# A nanobody against a phage helix-turn-helix domain

The target was a helix-turn-helix DNA binding domain protein from unclassified Caudoviricetes.

Target sequence: MDGCRPSCGVITGNQIRAARHLAGIDQVDLAKGSGLSVNTIRNLEAKGFGVASLRKSTIDKVREYFKSIDVFFTCDTRGYVGVCVSRRATDTPRTDTTACNRL

Starting nanobody, numbered sequentially rather than by an antibody scheme: EVQLVESGGGVVQPGGSLRLSCVASRITYRITSAAWYRQTPGNQRDWLATISTEGDTAYADSVKGRFTVSRDNAKNTVYLQMNSLRPEDTALYYCRDVLNGYWGQGTLVTVSS

The two are predicted to dock like this:
């Protein structure tokens, strides 16, 4: 059904690039935090809208690092993909810390 | 403006332990995801560990198993427990609020015999 589009179970290269920029970190920081080489990070991001990696261990390392800085990969049932962050500029919390699910 | 304030640095012998603390200068500011870095003279700051608001952590390989990052959200405080310290851990240690980009001024850790 979704063979032409990324699903919620996969992460695209552009999602990784967007997450890194949303968090304000460079590729070296991501490499160190995920336990991957900088060259691996470059290759993941170079996939663009393609699947960043088919290796579960590689994707899990990236997802877990971003989770450790409150950054999450998202998708919806139509195959739209994104990233979101739990970020507060004030002391008043939002009603939904995963607000990207409410779009 | 918000500043982060580190404390708990000092001089310790090899094999020793220290616990660093990080708080915000403004009591109403809640620290978002936090990270610890360290820096030696002439070098870039090295990332050590991060902790999310929910307590999920990640560590650099050089400190995994020796350092533990934690937080107490009720006290709005982030900690770095450093065990089995080595002379190469001597550095200025910084706390960072990752998503808002705030830094502290650092706390010096010296590991020497």
């Amino acid at each position: 059904m979704d063979g032409c589009r990324p699903s919620c179970g996969v992460i695209t290269g552009n999602q990784i690039r967007a997450a890194r920029h949303l968090a304000g970190i460079d590729q070296v920081d991501l490499a160190k935090g995920s336990g991957l080489s900088v060259n691996t990070i470059r290759n993941l991001e170079a996939k663009g809208f393609g699947v960043a990696s088919l290796r579960k261990s590689t994707i899990d390392k990236v997802r877990e690092y971003f989770k450790s800085i409150d950054v999450f990969f998202t998708c919806d049932t139509r195959g739209y993909v994104g990233v979101c962050v739990s970020r507060r500029a004030t002391d008043t919390p939002r009603t939904d810390t995963t607000a990207c699910n409410r779009l | 403006e918000v500043q982060l304030v580190e404390s708990g640095g000092g001089v310790v012998q090899p094999g020793g332990s220290l616990r660093l603390s990080c708080v915000a200068s403004r009591i109403t500011y809640r620290i978002t995801s936090a990270a610890w870095y360290r820096q030696t003279p002439g070098n870039q700051r090295d990332w050590l560990a991060t902790i999310s608001t929910e307590g999920d952590t990640a560590y650099a390989d050089s400190v995994k198993g020796r350092f533990t990052v934690s937080r107490d959200n009720a006290k709005n405080t982030v900690y770095l427990q450093m065990n089995s310290l080595r002379p190469e851990d001597t550095a200025l240690y910084y706390c960072r609020d990752v998503l808002n980009g705030y830094w502290g001024q650092g706390t010096l850790v010296t590991v020497s015999s």

Nothing was measured in a lab: every structure and every effect described here was computed.

## The CDR1 and CDR2 loops

We began with p.Thr28Asp/p.Thr53Gly in the binder. Thr28, in CDR1, had no steady contact, while Thr53, in CDR2, packed on target Asp70 and hydrogen-bonded to it through both backbone and side chain. The pair was predicted to be harmful, and no reliable pose emerged. Removing the threonine side chain probably loosened the hold on Asp70, though the two mutations were not separated.

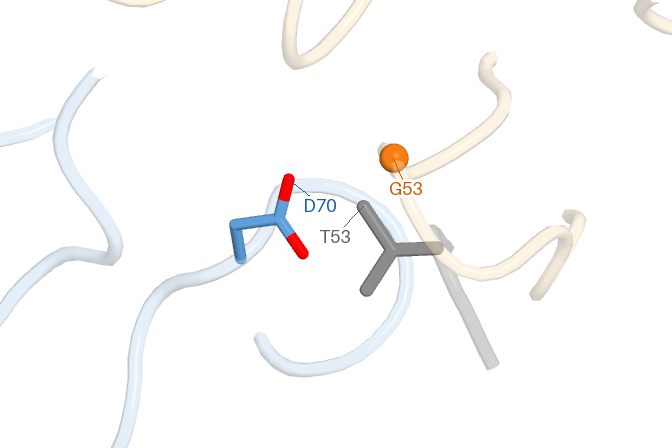
The binder's p.Thr53Gly beside target Asp70, with the old side chain gray, the new residue orange and the target blue. Throughout, dashed lines are the polar contacts of just the one model drawn; only those that persist from model to model count as bonds in the text.

Next came p.Ser52Leu, in CDR2. Ser52 lay against target Ser68, and their backbones shared a hydrogen bond. This variant was a poorer predicted binder and could not be placed with confidence. Where two backbones come that close, there may be no room for leucine.

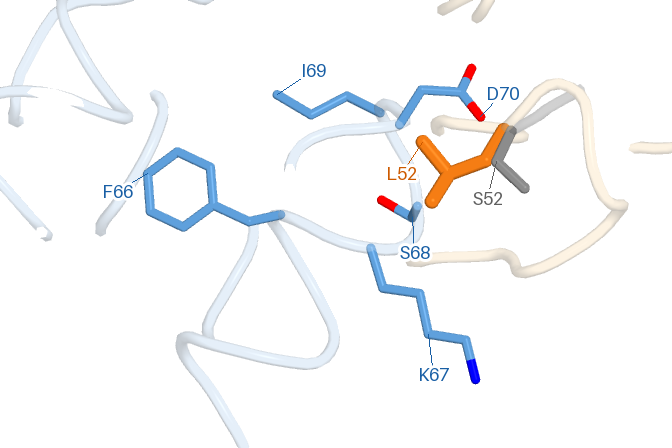
p.Ser52Leu laid onto the parent's pose, beside target residues Phe66 to Asp70.

In p.Ser33Ala/p.Thr50Asn, the CDR1 serine had packed on target Ile69 and hydrogen-bonded to its backbone, and the CDR2 threonine had packed on Ser68 and Ile69. The calculation strongly favored this variant, and it became the parent, the design on which further mutations were made. Ala33 still rested on Ile69, without the hydrogen bond. Asn50 kept its packing and added hydrogen bonds to target Tyr65 and Ser68, while binder Leu99 lost touch with target Ala23. The amide's new bonds offered a plausible explanation, but alanine may also have suited the greasy Ile69.

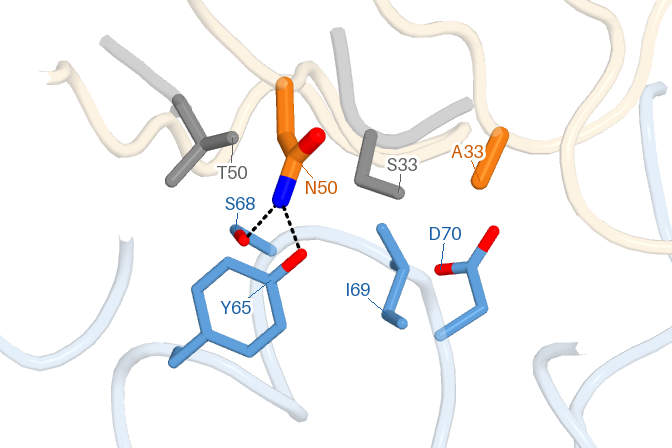
p.Ser33Ala/p.Thr50Asn with target Tyr65, Ser68, Ile69 and Asp70.

The variant p.Asn50Ile/p.Tyr59Asp/p.Val98Phe replaced that hydrogen-bonding asparagine, a CDR2 tyrosine with no steady contact, and a CDR3 valine that packed on target Ile69. It was predicted to diminish binding sharply, and its pose was uncertain. Isoleucine could not make the amide's bonds, and phenylalanine may have crowded Ile69.

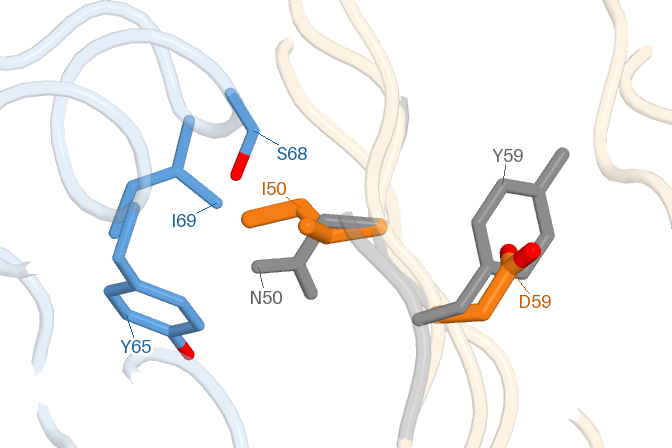
p.Asn50Ile/p.Tyr59Asp laid onto the parent's pose, near target Tyr65, Ser68 and Ile69.

What about p.Ile31Ser/p.Ile51Val/p.Ser52Thr? Ile31, in CDR1, made no lasting contact, Ile51 only grazed target Ser68, and Ser52 paired with that residue's backbone. The result was a much poorer predicted binder with no dependable pose. Even threonine's extra methyl may have been too much at 52, although shrinking two isoleucines could also have unsettled the loops.

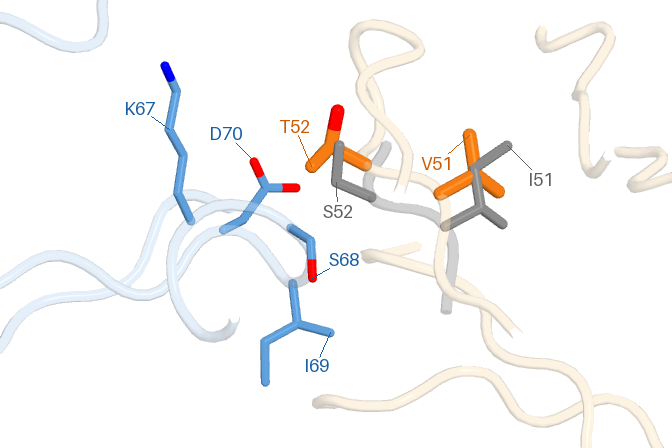
p.Ile51Val/p.Ser52Thr beside target residues Lys67 to Asp70.

## CDR2 along the target's Tyr65 to Asp70 stretch

With p.Arg30Val/p.Thr57Gln/p.Ala58His, we came to three lightly engaged residues. Arg30, in CDR1, brushed target Ala89, Thr57 brushed Ser68, and Ala58 brushed Tyr65 and Ser68. The calculation disfavored the set. Val30 and Gln57 stayed marginal, while His58 packed on Tyr65 and Ser68 and hydrogen-bonded to the backbone of target Gly33. However, binder Asp56 lost its salt bridge to target Lys67, which may have outweighed those gains.

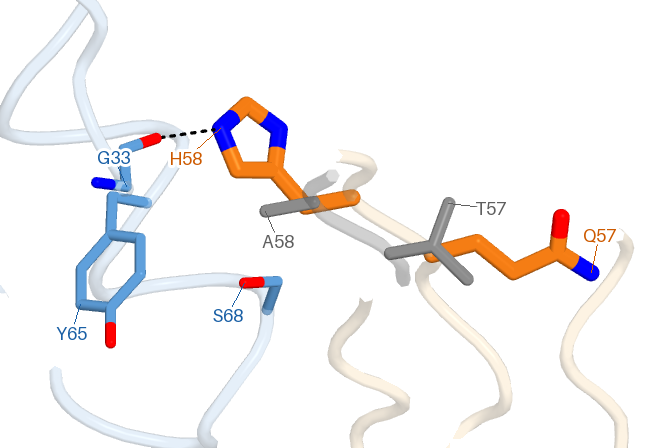
p.Thr57Gln/p.Ala58His with target Gly33, Tyr65 and Ser68.

Then came p.Ser52Met/p.Thr53Val. Ser52 held target Ser68, and in this parent Thr53 not only gripped Asp70 but also packed on Arg88 and Ala89 and hydrogen-bonded to the Arg88 backbone. The pair was predicted to be very harmful, and the complex could not be modelled with confidence. Methionine likely overfilled a tight spot, and valine had threonine's shape without its hydroxyl.

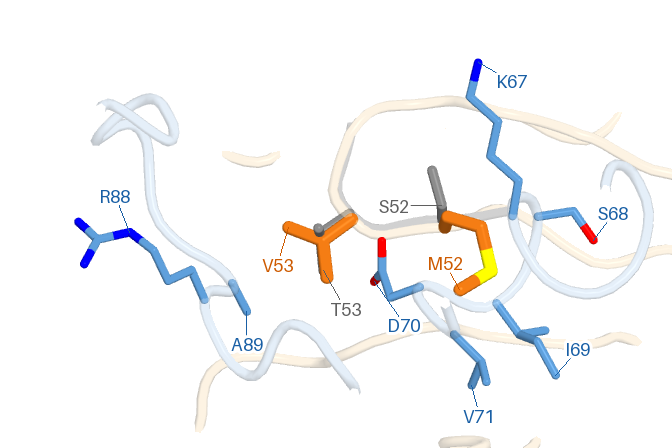
p.Ser52Met/p.Thr53Val laid onto the parent's pose, near target Ser68, Asp70, Arg88 and Ala89.

In p.Asp56Gln/p.Val98Ile, the aspartate had packed on target Lys67 and formed a salt bridge with it, and the valine had touched Ile69. These mutations were predicted to diminish binding. Ile98 reached target Ala23 as well as Ile69, and Gln56 still lay against Lys67, but without a charge to pair with it. The missing salt bridge was the likelier cause.

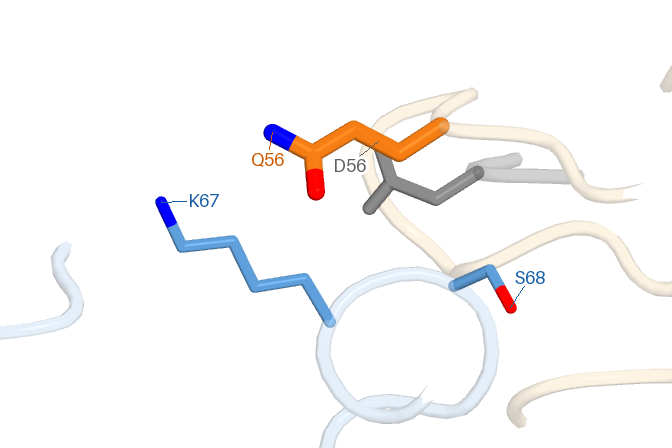
p.Asp56Gln beside target Lys67 and Ser68.

The single mutation p.Asp56Gly changed that same partner of Lys67 on its own. It gave a poorer predicted binder. Gly56 merely skimmed target Ser68. Elsewhere, binder Arg96 gained a hydrogen bond to the backbone of target Ala23, and Val98 packed on that alanine, but apparently neither made up for losing the aspartate.

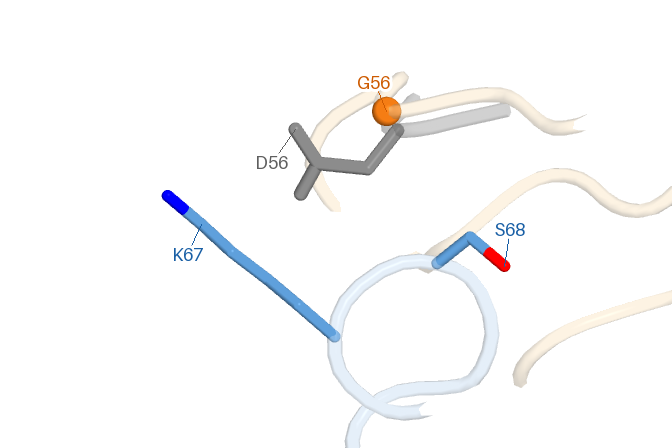
p.Asp56Gly beside target Lys67 and Ser68.

The variant p.Ile31Val/p.Ser52Arg/p.Asp56Thr altered an isoleucine with no steady contact, the serine on target Ser68 and the aspartate on Lys67. It was heavily disfavored by the calculation and yielded no trustworthy pose. Arginine was probably too large for position 52, and threonine could not supply the salt bridge.

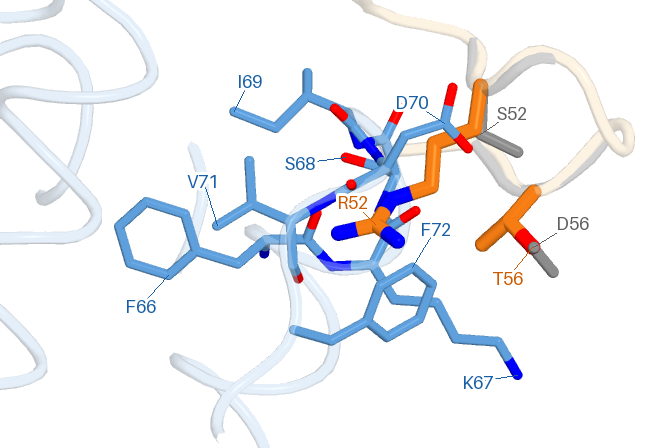
p.Ser52Arg/p.Asp56Thr laid onto the parent's pose, along target residues Phe66 to Phe72.

## The CDR1 edge and the tip of CDR2

Back in CDR1, p.Thr28Gly removed a side chain that had no regular partner on the target. It was predicted to be harmless, leaving the design about level with the parent, and was not kept. Glycine made no steady contact either, so the position seemed to lie outside the interface.

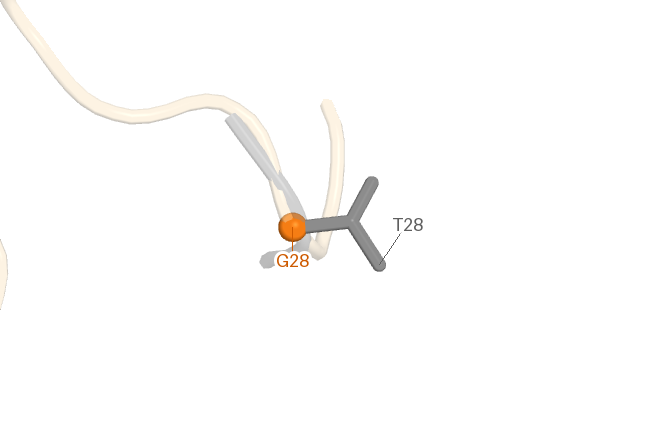
p.Thr28Gly, with no target residue close enough to be drawn.

In p.Ile51Ala/p.Thr53Leu/p.Ala58Ile, the threonine had engaged target Asp70, Arg88 and Ala89. Ile51 had lightly touched Ser68, and Ala58 both Tyr65 and Ser68. The combination was predicted to be harmful. Ala51 remained peripheral and Ile58 packed on Tyr65 and Ser68, but Leu53 retained only the backbone hydrogen bond to Asp70. A hydrophobic side chain seemed a poor match for that charged loop.

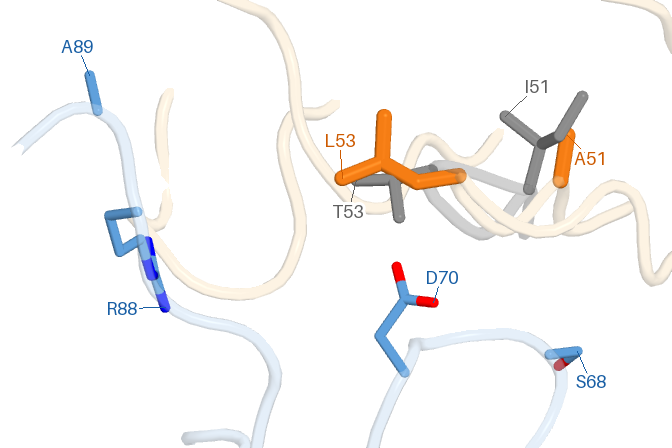
p.Ile51Ala/p.Thr53Leu with target Ser68, Asp70, Arg88 and Ala89.

One position along, p.Glu54Ser replaced a glutamate that just reached target Asp70. Predicted binding was essentially unchanged, and the parent stayed. Ser54 had no steady contact, suggesting that the glutamate had contributed little in this design.

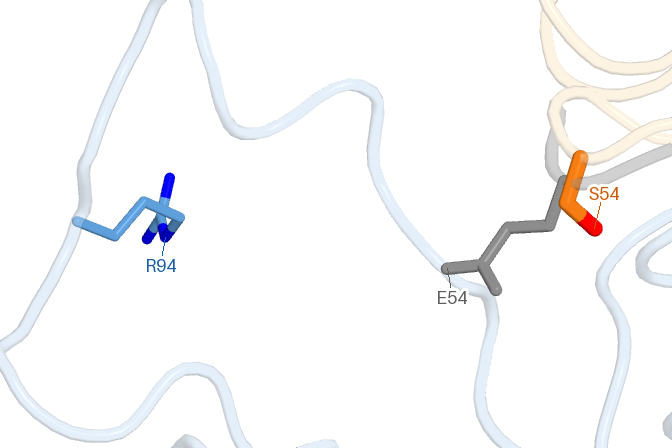
p.Glu54Ser with target Arg94.

The pair p.Thr53Ser/p.Val98Ile took a methyl from the threonine on target Asp70, Arg88 and Ala89, and added one to the valine on Ile69. The calculation disfavored it. Ile98 still packed on Ile69. Ser53 kept both hydrogen bonds to Asp70 but lost the packing and the bond to Arg88, so threonine's methyl probably mattered alongside its hydroxyl.

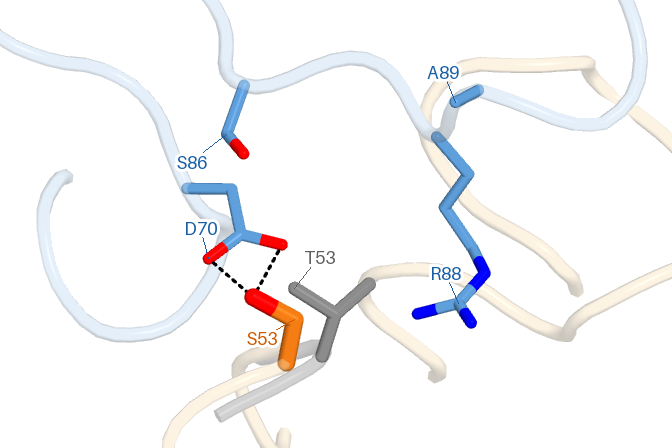
p.Thr53Ser with target Asp70, Ser86, Arg88 and Ala89.

## CDR3 and the loops around target Ile69

In p.Ala33Phe/p.Asn50Arg/p.Leu99Ala, Ala33 had rested on target Ile69, Asn50 had bonded to Tyr65 and Ser68, and Leu99, in CDR3, had packed on Val85. This was a far poorer predicted binder, with no convincing pose. Two bulky side chains may have collided with the target around Ile69, while alanine offered less hydrophobic surface at 99.

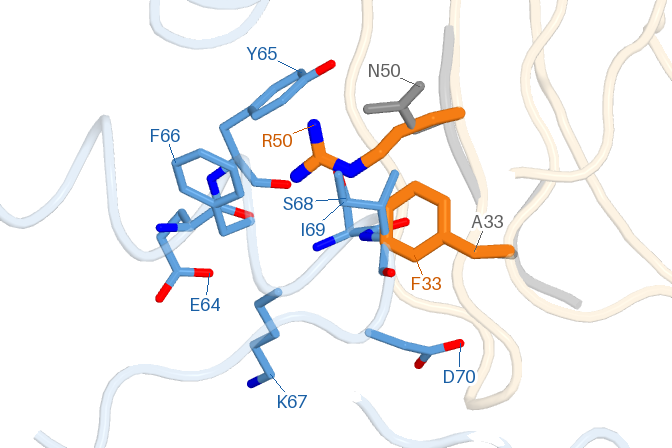
p.Ala33Phe/p.Asn50Arg laid onto the parent's pose, along target residues Glu64 to Asp70.

Next, p.Leu99Trp changed only the leucine on target Val85. It was predicted to boost binding and became the parent. Trp99 packed on target Leu22, Ala23, Ile69, Val71 and Val85 and hydrogen-bonded to the Ile69 backbone. The indole apparently filled a hydrophobic patch that leucine had only partly covered, while also offering a hydrogen-bond donor. The gain came even though framework Asp46 lost its salt bridge to target Lys32.

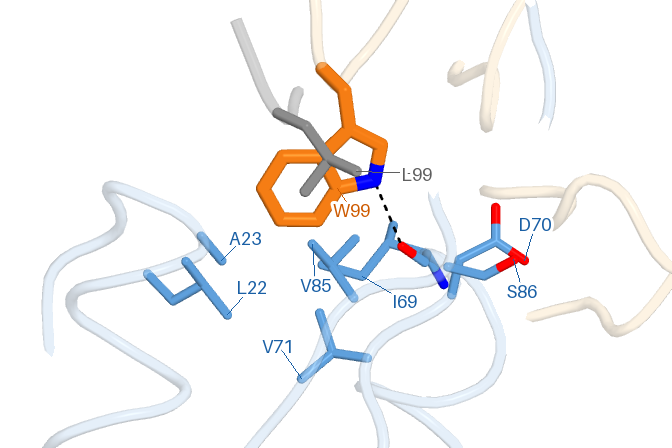
p.Leu99Trp among target Leu22, Ala23, Ile69, Val71 and Val85.

On that background came p.Thr28Gly/p.Glu54Arg/p.Val98Ile. Thr28 still had no steady partner, Glu54 now formed salt bridges with target Arg88 and Arg102, and Val98 packed on Ile69. The trio was predicted to be helpful and was carried forward. Gly28 stayed clear of the target, Ile98 packed on Ile69, and Arg54 traded the salt bridges for a hydrogen bond to target Ser86. These contacts did not readily explain the gain, and no single mutation could take the credit.

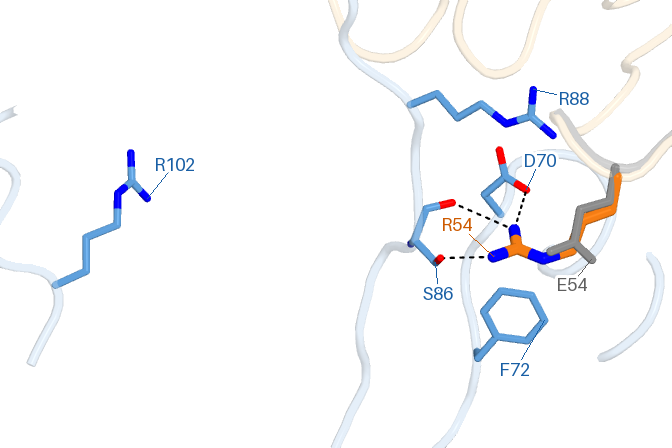
p.Glu54Arg with target Asp70, Phe72, Ser86, Arg88 and Arg102.

The variant p.Asn50Thr/p.Arg54Ser/p.Asp56Asn changed three CDR2 residues. Asn50 had bonded to target Ser68 and packed on Ser68 and Ile69, Arg54 had bonded to Ser86, and Asp56 had paired with Lys67. The set was predicted to diminish binding greatly. Thr50 kept the hydrogen bond and the Ile69 contact but no longer packed on Ser68, and Ser54 only grazed Asp70. Asn56 touched Lys67 without a salt bridge. The losses probably added up, and the charge at 56 was again a suspect.

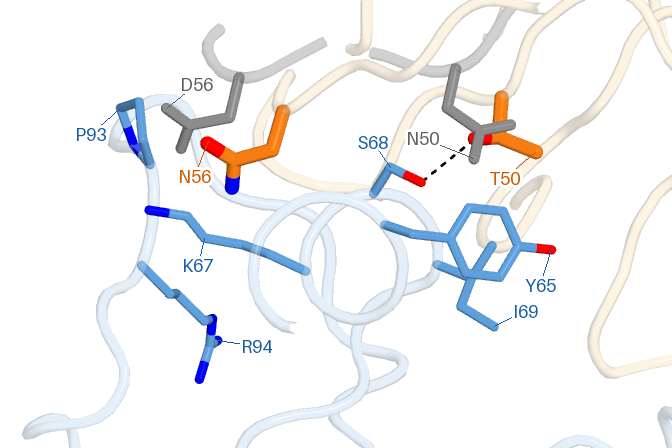
p.Asn50Thr/p.Asp56Asn with target Tyr65, Lys67, Ser68 and Ile69.

## The interface as a whole

The best design carried p.Thr28Gly/p.Ser33Ala/p.Thr50Asn/p.Glu54Arg/p.Val98Ile/p.Leu99Trp. It was a far better predicted binder than the start, with a confidently modelled interface.

Its sequence: EVQLVESGGGVVQPGGSLRLSCVASRIGYRITAAAWYRQTPGNQRDWLANISTRGDTAYADSVKGRFTVSRDNAKNTVYLQMNSLRPEDTALYYCRDIWNGYWGQGTLVTVSS

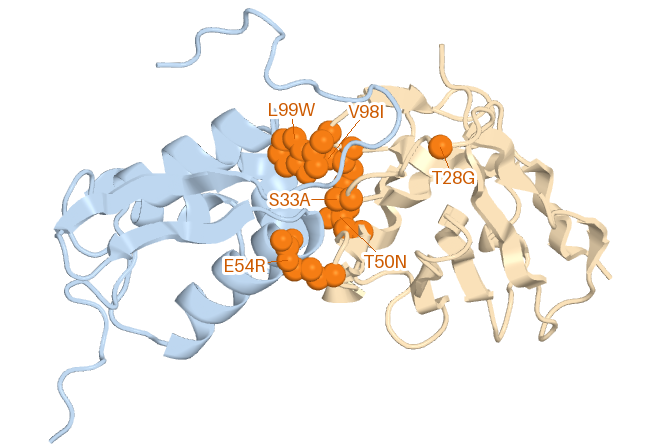
The whole final complex, with the target pale blue, the binder pale orange and the side chains that differ from the start as orange spheres.

So what did this target want? The predictions favored a close, polar fit of CDR2 along target Lys67 to Asp70. That meant asparagine at binder position 50 to bond with Ser68, a small serine at 52 where the backbones met, threonine at 53 for Asp70, and a negatively charged aspartate at 56 for Lys67.

Beside that strip, they favored hydrophobic cover for target Ile69, from Ala33, valine or isoleucine at 98, and above all Trp99, which also reached Leu22, Ala23, Val71 and Val85. Framework Trp47 packed on target Gly33 and Tyr65, and binder Asn100 bonded to target Arg87, though neither was varied. Positions 28 and 54 tolerated change.

The predictions argued against enlarging residue 52, replacing Thr53 or removing the charge at 56. Large side chains at 33, 50 and 58 also fared badly, though they were only tried alongside other mutations.